Designing a minibinder against a DNA mismatch endonuclease

The starting design is a 79-residue minibinder, and it sits mainly against one helix of its target, a DNA mismatch endonuclease (patch repair protein) from Actinomycetes. None of these binders has been made or tested, and every structure and binding effect is a prediction.

Target sequence: MSTDQPVPRDEGVSRRMRSQREFDTGIEVTLRKLLWNRGLRYRVHAQVIPGTRRKVDLVFPRAKVAVFVDGCFWHGCPRHYTAPANNNSWWLKKVTVNRARDIDSFKRLRAANWRVIRVWEHQDLVLAADRIEVLVRAGGKLDM

Starting binder: MAHVYVFRIKEKDDIFYVPVLAMENGKIKPVSSKEAKKLVEEVAEYLKKEYGAVFVGSYEVEAESPYDAFEKVLELLEQ

The predicted pose of the binder on its target:
């Protein structure tokens, strides 16, 4: 049993974690529908990050485009990242690990000549789909 | 200058580095702040206990954002 957990059984944080995960799934489903309707054929939850067992939300293997669909709360979105007002160090510690894993994943993918796009929950999904389509069809620039 | 503390985590079969630095409102906060240093030490203790993290080193890099600092430090580790 870890004695360093900053809050015992933080039920509020646990519920927020579950809710955020469900919200990210909803955004992912919406984005997938937009891409599918454009004739783009992706694979979901694919293990393509070299040297790891991590999975990428959406991939286009032939175009080598990897798409991460991330919630702003747990992945530290630059625009909406805010530590809880009560300076909750447990939440900050968790975000730090998620951010580090993301950076490592992106670096591994880019070293293997993948283009990486992160779609945040706050972004306009139609615009995100536009950017993904450009990259998949014509090899446009990676917006990161 | 950003002062970045780096840990290595082994998560099942995956190994990756976790850079830690003091931040405020998404921006880099100077390490000279005693309060910021204490927060970094709390994160380090958490990583050690929760993930079995191993301290790798501390680095100084010029950076405009936390992500920029993390990428530069990870490149240094590969050299």

The binder's second strand lays F16 and V18 against the target helix around A100. Its first helix meets target K93 and V97, and its second meets R99, I103 and K107. Around the edges, binder E11, D13, D14, E71 and E78 form salt bridges with target R101, R53, R54, R110 and K107, respectively. Each round makes substitutions in the working design, the best so far, and is judged against it.

What's the verdict on K49→L with E50→Y, in the binder's first helix? Result: unfavourable, with weaker predicted binding. Neither original residue has a steady contact with the target, and the variant cannot be placed reliably, so contacts don't explain the loss. Both substitutions are dropped.

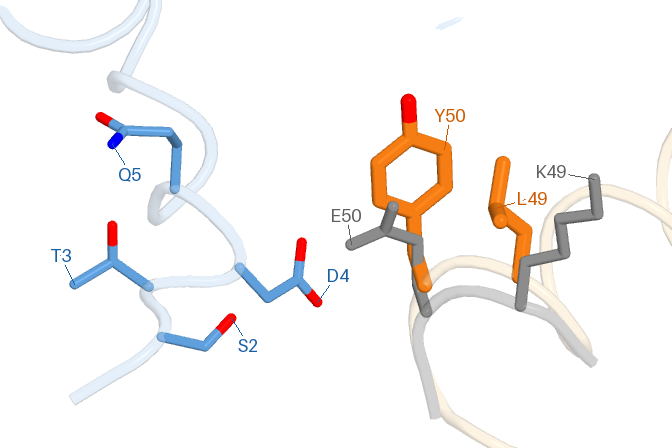
K49→L and E50→Y with target S2, T3, D4 and Q5; in close-ups, old side chains are gray, new ones orange and target residues blue. Each close-up shows one of several predicted models, with close polar atoms joined by dashes; a bond that most other predictions lack is treated as absent in the text.

Could F70→M, in the second helix, give the binder a tighter hold? Result: no, the predicted hold stays similar. The phenylalanine rests against target R99 and I103, while the flexible methionine keeps only R99. The ring appears dispensable here, but with nothing gained, F70 stays.

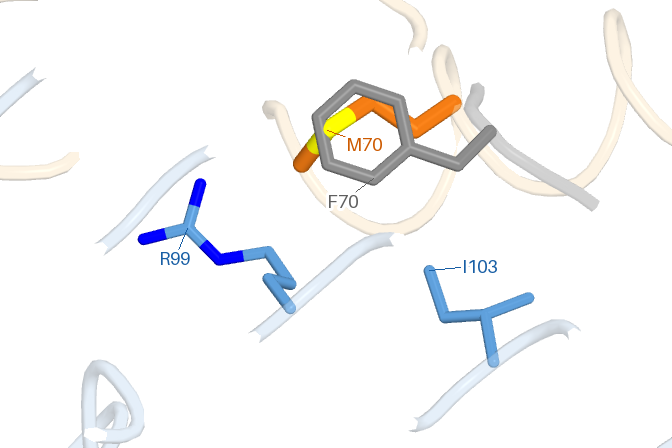
F70→M beside target R99 and I103.

Can you tell whether E45→H, in the first helix, improves or worsens binding? Result: neither; it looks neutral in the prediction. Neither side chain holds a lasting contact with the target, which probably explains why removing the charge matters so little. The working design is unchanged.

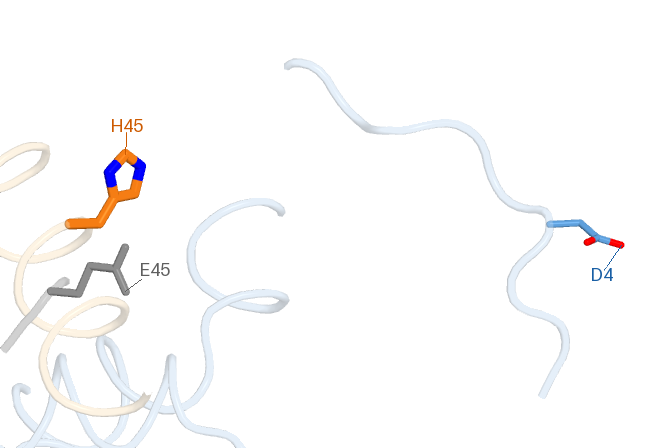
E45→H shown with target D4.

What's the verdict on S32→Q, in a loop, with V43→I, in the first helix? Result: favourable, with a large gain in predicted binding. Binder position 32 stays clear of the target. V43 only grazes target K93, whereas isoleucine, one carbon larger, settles against L92. Binder Y67 also picks up target P78. Better hydrophobic packing is a plausible cause, though neither substitution is tried alone. Both enter the working design.

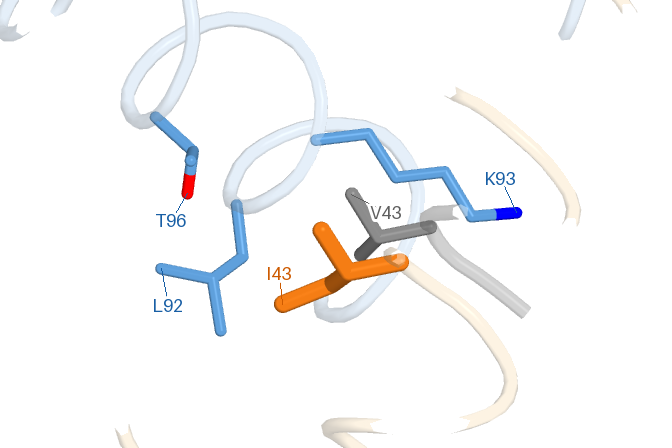
V43→I among target L92, K93 and T96.

Could V20→A, in the second strand, and Y67→F, in the second helix, tighten the hold? Result: no, the predicted hold is looser. Alanine gives up valine's light touch on target T96. Without its hydroxyl, binder residue 67 loses a hydrogen bond to the backbone of target G76 and trades P78 for Y81 and V95, keeping R99. Binder I9 gains target V97, but L39 and I43 both leave target L92. Either substitution could be responsible, and neither is kept.

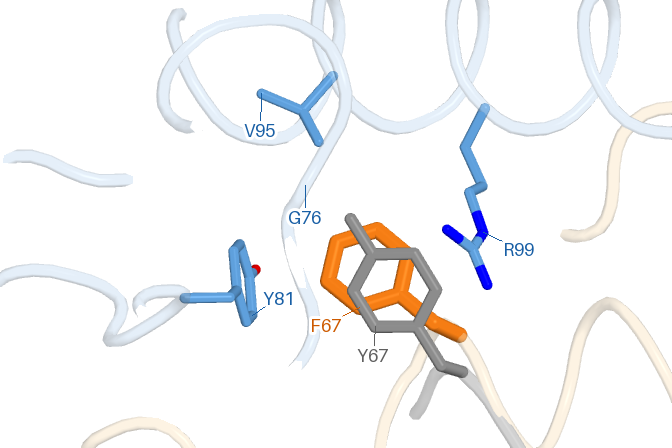
Y67→F with target G76, Y81, V95 and R99, the old binder laid onto the new pose.

Does L74→F, in the second helix, improve or worsen binding? Result: neither; predicted binding is about the same. Leucine touches target I103, and the larger ring extends to K107 as well. The wider contact brings no clear benefit in this design, so L74 remains.

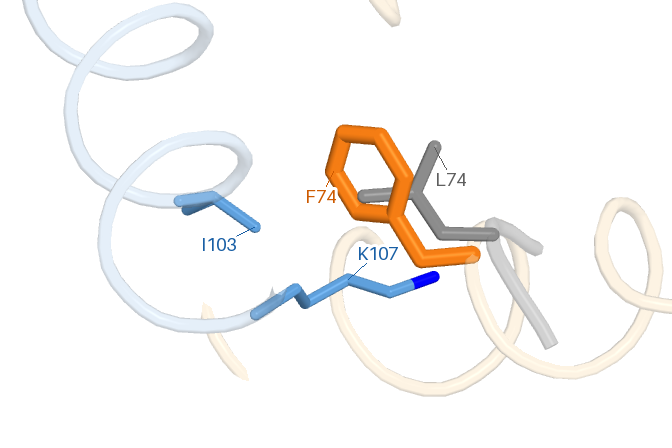
L74→F beside target I103 and K107.

What's the verdict on F70→D? Result: neutral, with predicted binding essentially unchanged. Aspartate stays against target R99 and adds a salt bridge to it. Binder M23, P66 and E71 gain contacts with target L92, Y81 and I103, respectively, but binder E78 loses its salt bridge to K107. Gains and losses may cancel, and the substitution is set aside.

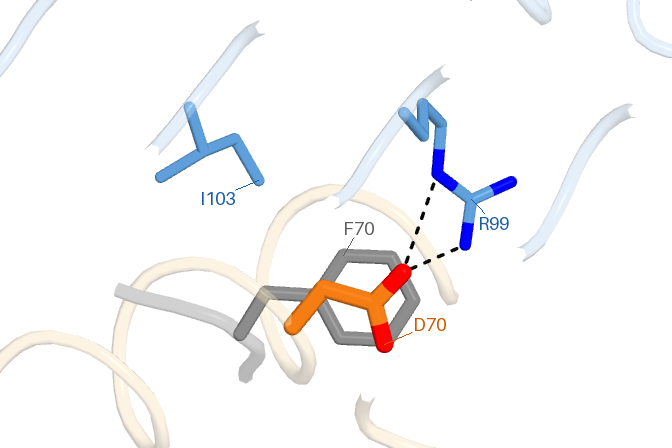
F70→D beside target R99 and I103.

Could M23→E, in a binder loop, give a tighter hold? Result: yes, the predicted hold is tighter. Methionine only brushes target Y81 and L92. Glutamate lies against L92 and forms a salt bridge with R99, so it seems to suit a spot where a hydrophobic residue neighbours a positive charge. Binder Y67 and E71 also gain target I103, and F70 gains A100. E23 joins the working design.

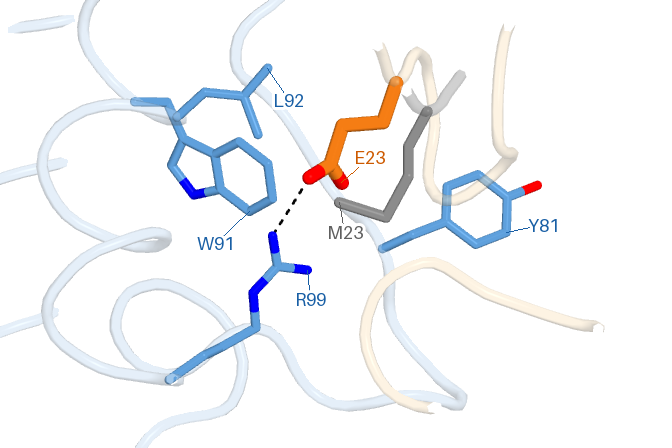
M23→E among target Y81, W91, L92 and R99.

Can you tell whether F70→V with L74→F improves or worsens binding? Result: the pair improves it in the prediction. Valine keeps target R99 and I103 but gives up T96 and A100. A helical turn away, F74 spreads over target A100, I103, D104 and K107, where leucine reached only I103. Binder E23 also comes against target Y81. Since L74→F alone was neutral in an earlier design, the smaller neighbour may make room for the ring, though valine's own effect and the influence of E23 are not separated. Both substitutions are carried forward.

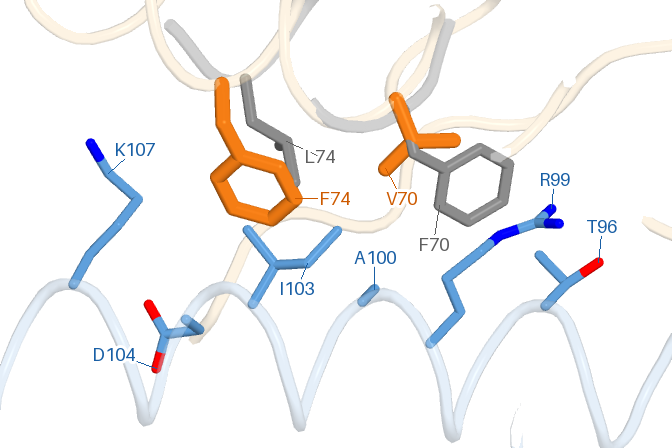
F70→V and L74→F with target T96, R99, A100, I103, D104 and K107.

What's the verdict on E11→F, in the first strand, with P19→I, in the second? Result: unfavourable, with far weaker predicted binding. The binder adopts a different pose. Its residue 11 loses the salt bridge to target R101 and lands on V13 and S14. P19 had lightly touched target T96 and A100; isoleucine meets N98 and makes a backbone hydrogen bond with T96, which proline, lacking an amide hydrogen, could not donate. The new contacts apparently fail to replace the old arrangement, and the pair is discarded.

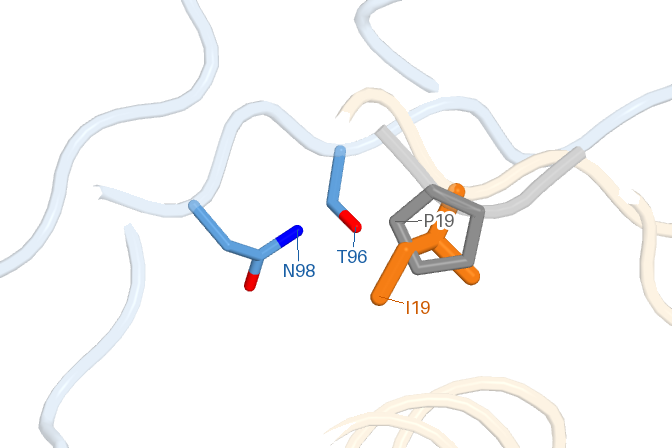
P19→I with target T96 and N98, the old binder laid onto the new pose.

Could E42→P, in the first helix, tighten the hold? Result: no, the modelled hold stays similar. Glutamate's hydrogen bond to target S89 gives way to a glancing contact with K93. Binder E23 loses its packing against target Y81, and L39 against L92. These contacts seem expendable, even with a residue that often strains helices. E42 stays.

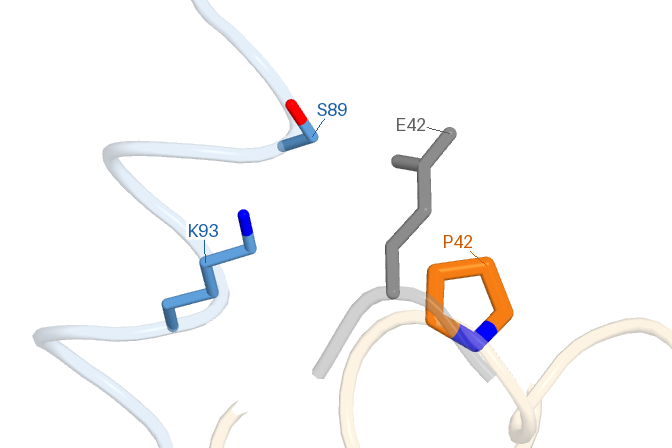
E42→P beside target S89 and K93.

Does F16→L, in the second strand, with F74→E improve or worsen binding? Result: predicted binding worsens. Leucine meets the same target residues as F16, namely A100, R101 and D104. Glutamate keeps I103 and forms a salt bridge with K107, but loses A100 and D104. Binder D14 also loses its salt bridge to target R54, and I15 its backbone hydrogen bond to R108. Reduced coverage of the helix may be the cause, but the two substitutions cannot be told apart. Both rings stay.

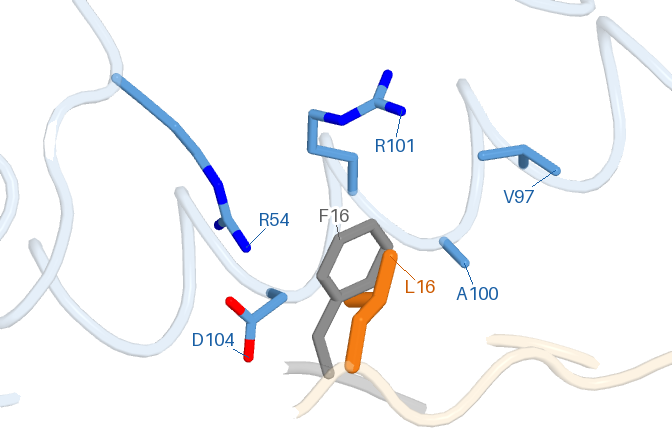
F16→L with target R54, V97, A100, R101 and D104.

What's the verdict on P19→I by itself? Result: unfavourable, with a large drop in predicted binding. No dependable pose emerges, so this substitution is damaging even without E11→F. Proline's light contact with target T96 and A100 hardly explains that; its rigid ring may instead shape the binder strand that faces the target. P19 is retained.

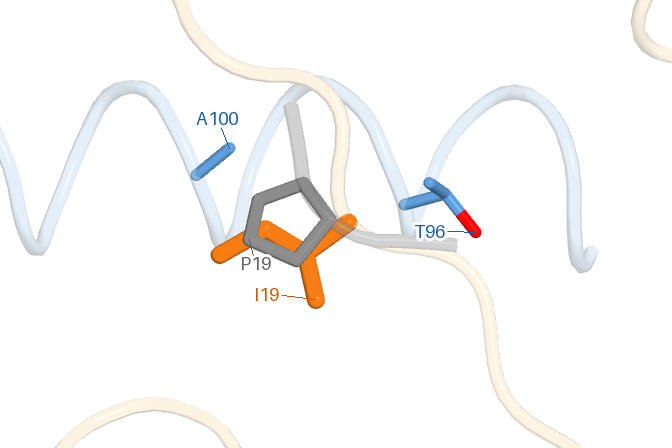
P19→I with target T96 and A100, the variant laid onto the earlier design's pose.

Could V18→L, in the second strand, with E23→K give a tighter hold? Result: no, the predicted hold is far looser, and the binder's placement becomes uncertain. V18 had fitted against target T96 and A100, while E23 had a hydrogen bond to Y81 and its salt bridge to R99. Lysine might repel that arginine, and leucine might crowd the helix, but neither idea is tested separately. Both are dropped.

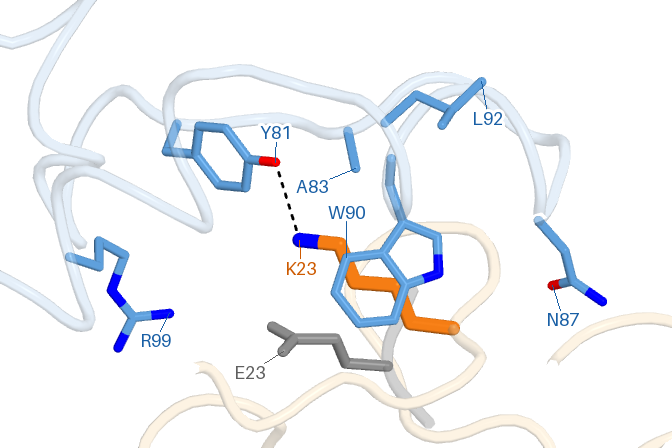
E23→K among target Y81, A83, N87, W90, L92 and R99.

Can you tell whether L39→H with E50→K, both in the first helix, improves or worsens binding? Result: neither; the prediction looks neutral. Histidine gives up leucine's contacts with target S89 and L92, and binder position 50 has no steady partner with either charge. Binder E23 loses its packing against target Y81, and Y46 its hydrogen bond to K94. This edge of the interface appears forgiving, and the working design stands.

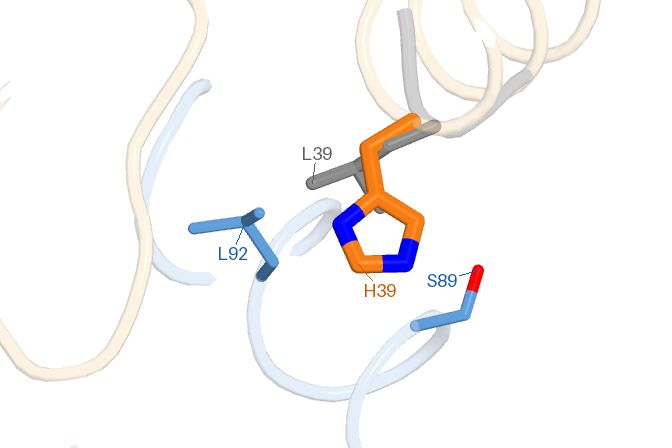
L39→H beside target S89 and L92.

What's the verdict on F16→R with Y46→K, the latter in the first helix? Result: unfavourable, with much weaker predicted binding and no trustworthy pose. F16 had covered target A100, R101 and D104, while Y46 lay against K93 and hydrogen-bonded to K94. Both substitutions put positive charge near basic target residues, so repulsion and lost ring packing are plausible causes. Neither is adopted.

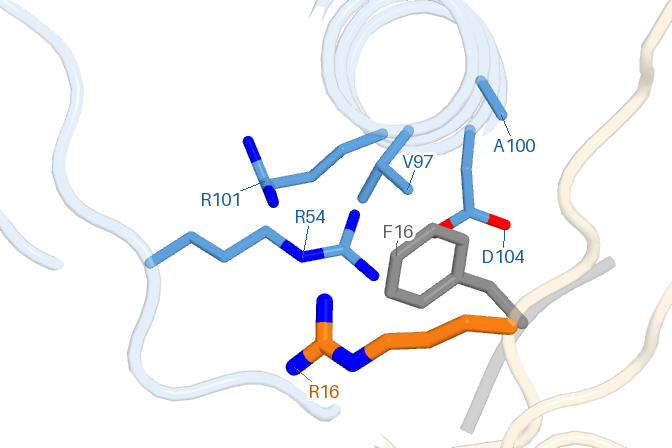
F16→R with target R54, V97, A100, R101 and D104, the variant laid onto the earlier design's pose.

Could F16→M with F74→L tighten the hold? Result: no, it is predicted to loosen. Methionine keeps only target R101, and leucine only I103, so both leave A100 and D104. Binder D14 loses its salt bridge to target R54, and E23 comes away from Y81. Hydrophobic character alone seems insufficient, though again both positions change together. The phenylalanines remain.

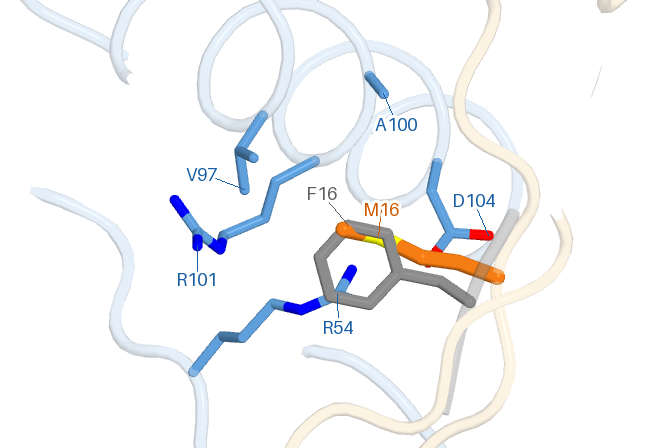
F16→M with target R54, V97, A100, R101 and D104.

Does I15→V, in the second strand, with L39→I improve or worsen binding? Result: neither; computed binding is much the same. Valine preserves the hydrogen bond to target R108, as suits a bond made through the binder's backbone. Isoleucine loses target S89 and only skims L92, again suggesting that binder position 39 is tolerant. Neither is kept.

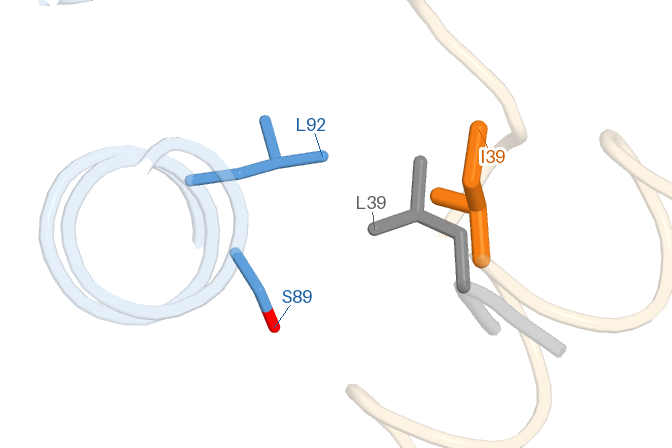
L39→I beside target S89 and L92.

The best design overall carries M23→E, S32→Q, V43→I, F70→V and L74→F. It is predicted to bind far better than the start, with a confidently modelled interface.

Final binder: MAHVYVFRIKEKDDIFYVPVLAEENGKIKPVQSKEAKKLVEEIAEYLKKEYGAVFVGSYEVEAESPYDAVEKVFELLEQ

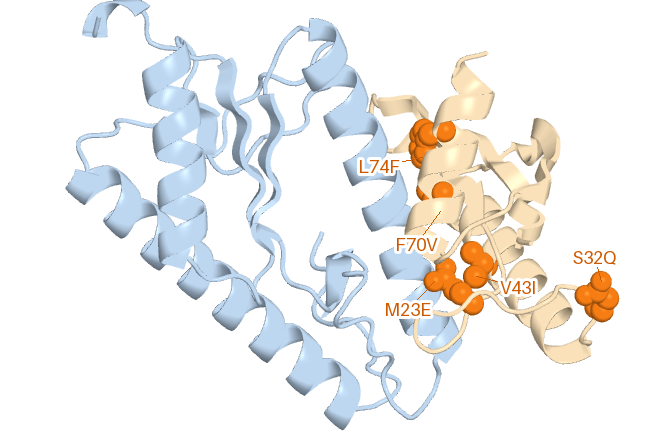
The final complex, with the target pale blue, the binder pale orange and side chains that differ from the start as orange spheres.

What, then, does this target want? The predictions favour close packing along its helix from L92 to K107. Binder F16 and F74 cover target A100 and D104 with aromatic rings, beside compact valines at 18 and 70, while I43 meets L92, Y46 meets K93 and Y67 meets R99 and I103. Much of this evidence comes from paired substitutions, so it supports combinations more firmly than individual residues.

The predictions also favour acidic side chains facing the target's basic ones. The clearest case is binder E23 against target R99, and E11, D13, D14 and E78 hold salt bridges around the edges. A new salt bridge is no guarantee, however, as aspartate at binder position 70 shows. Binder positions 15, 39, 42 and 45 tolerate the replacements tried.

Above all, the predictions favour keeping the binder's P19. They also argue against giving up the rings at 16 and 74 together, and against combinations that put positive charge at 16, 23 or 46, facing an already basic surface.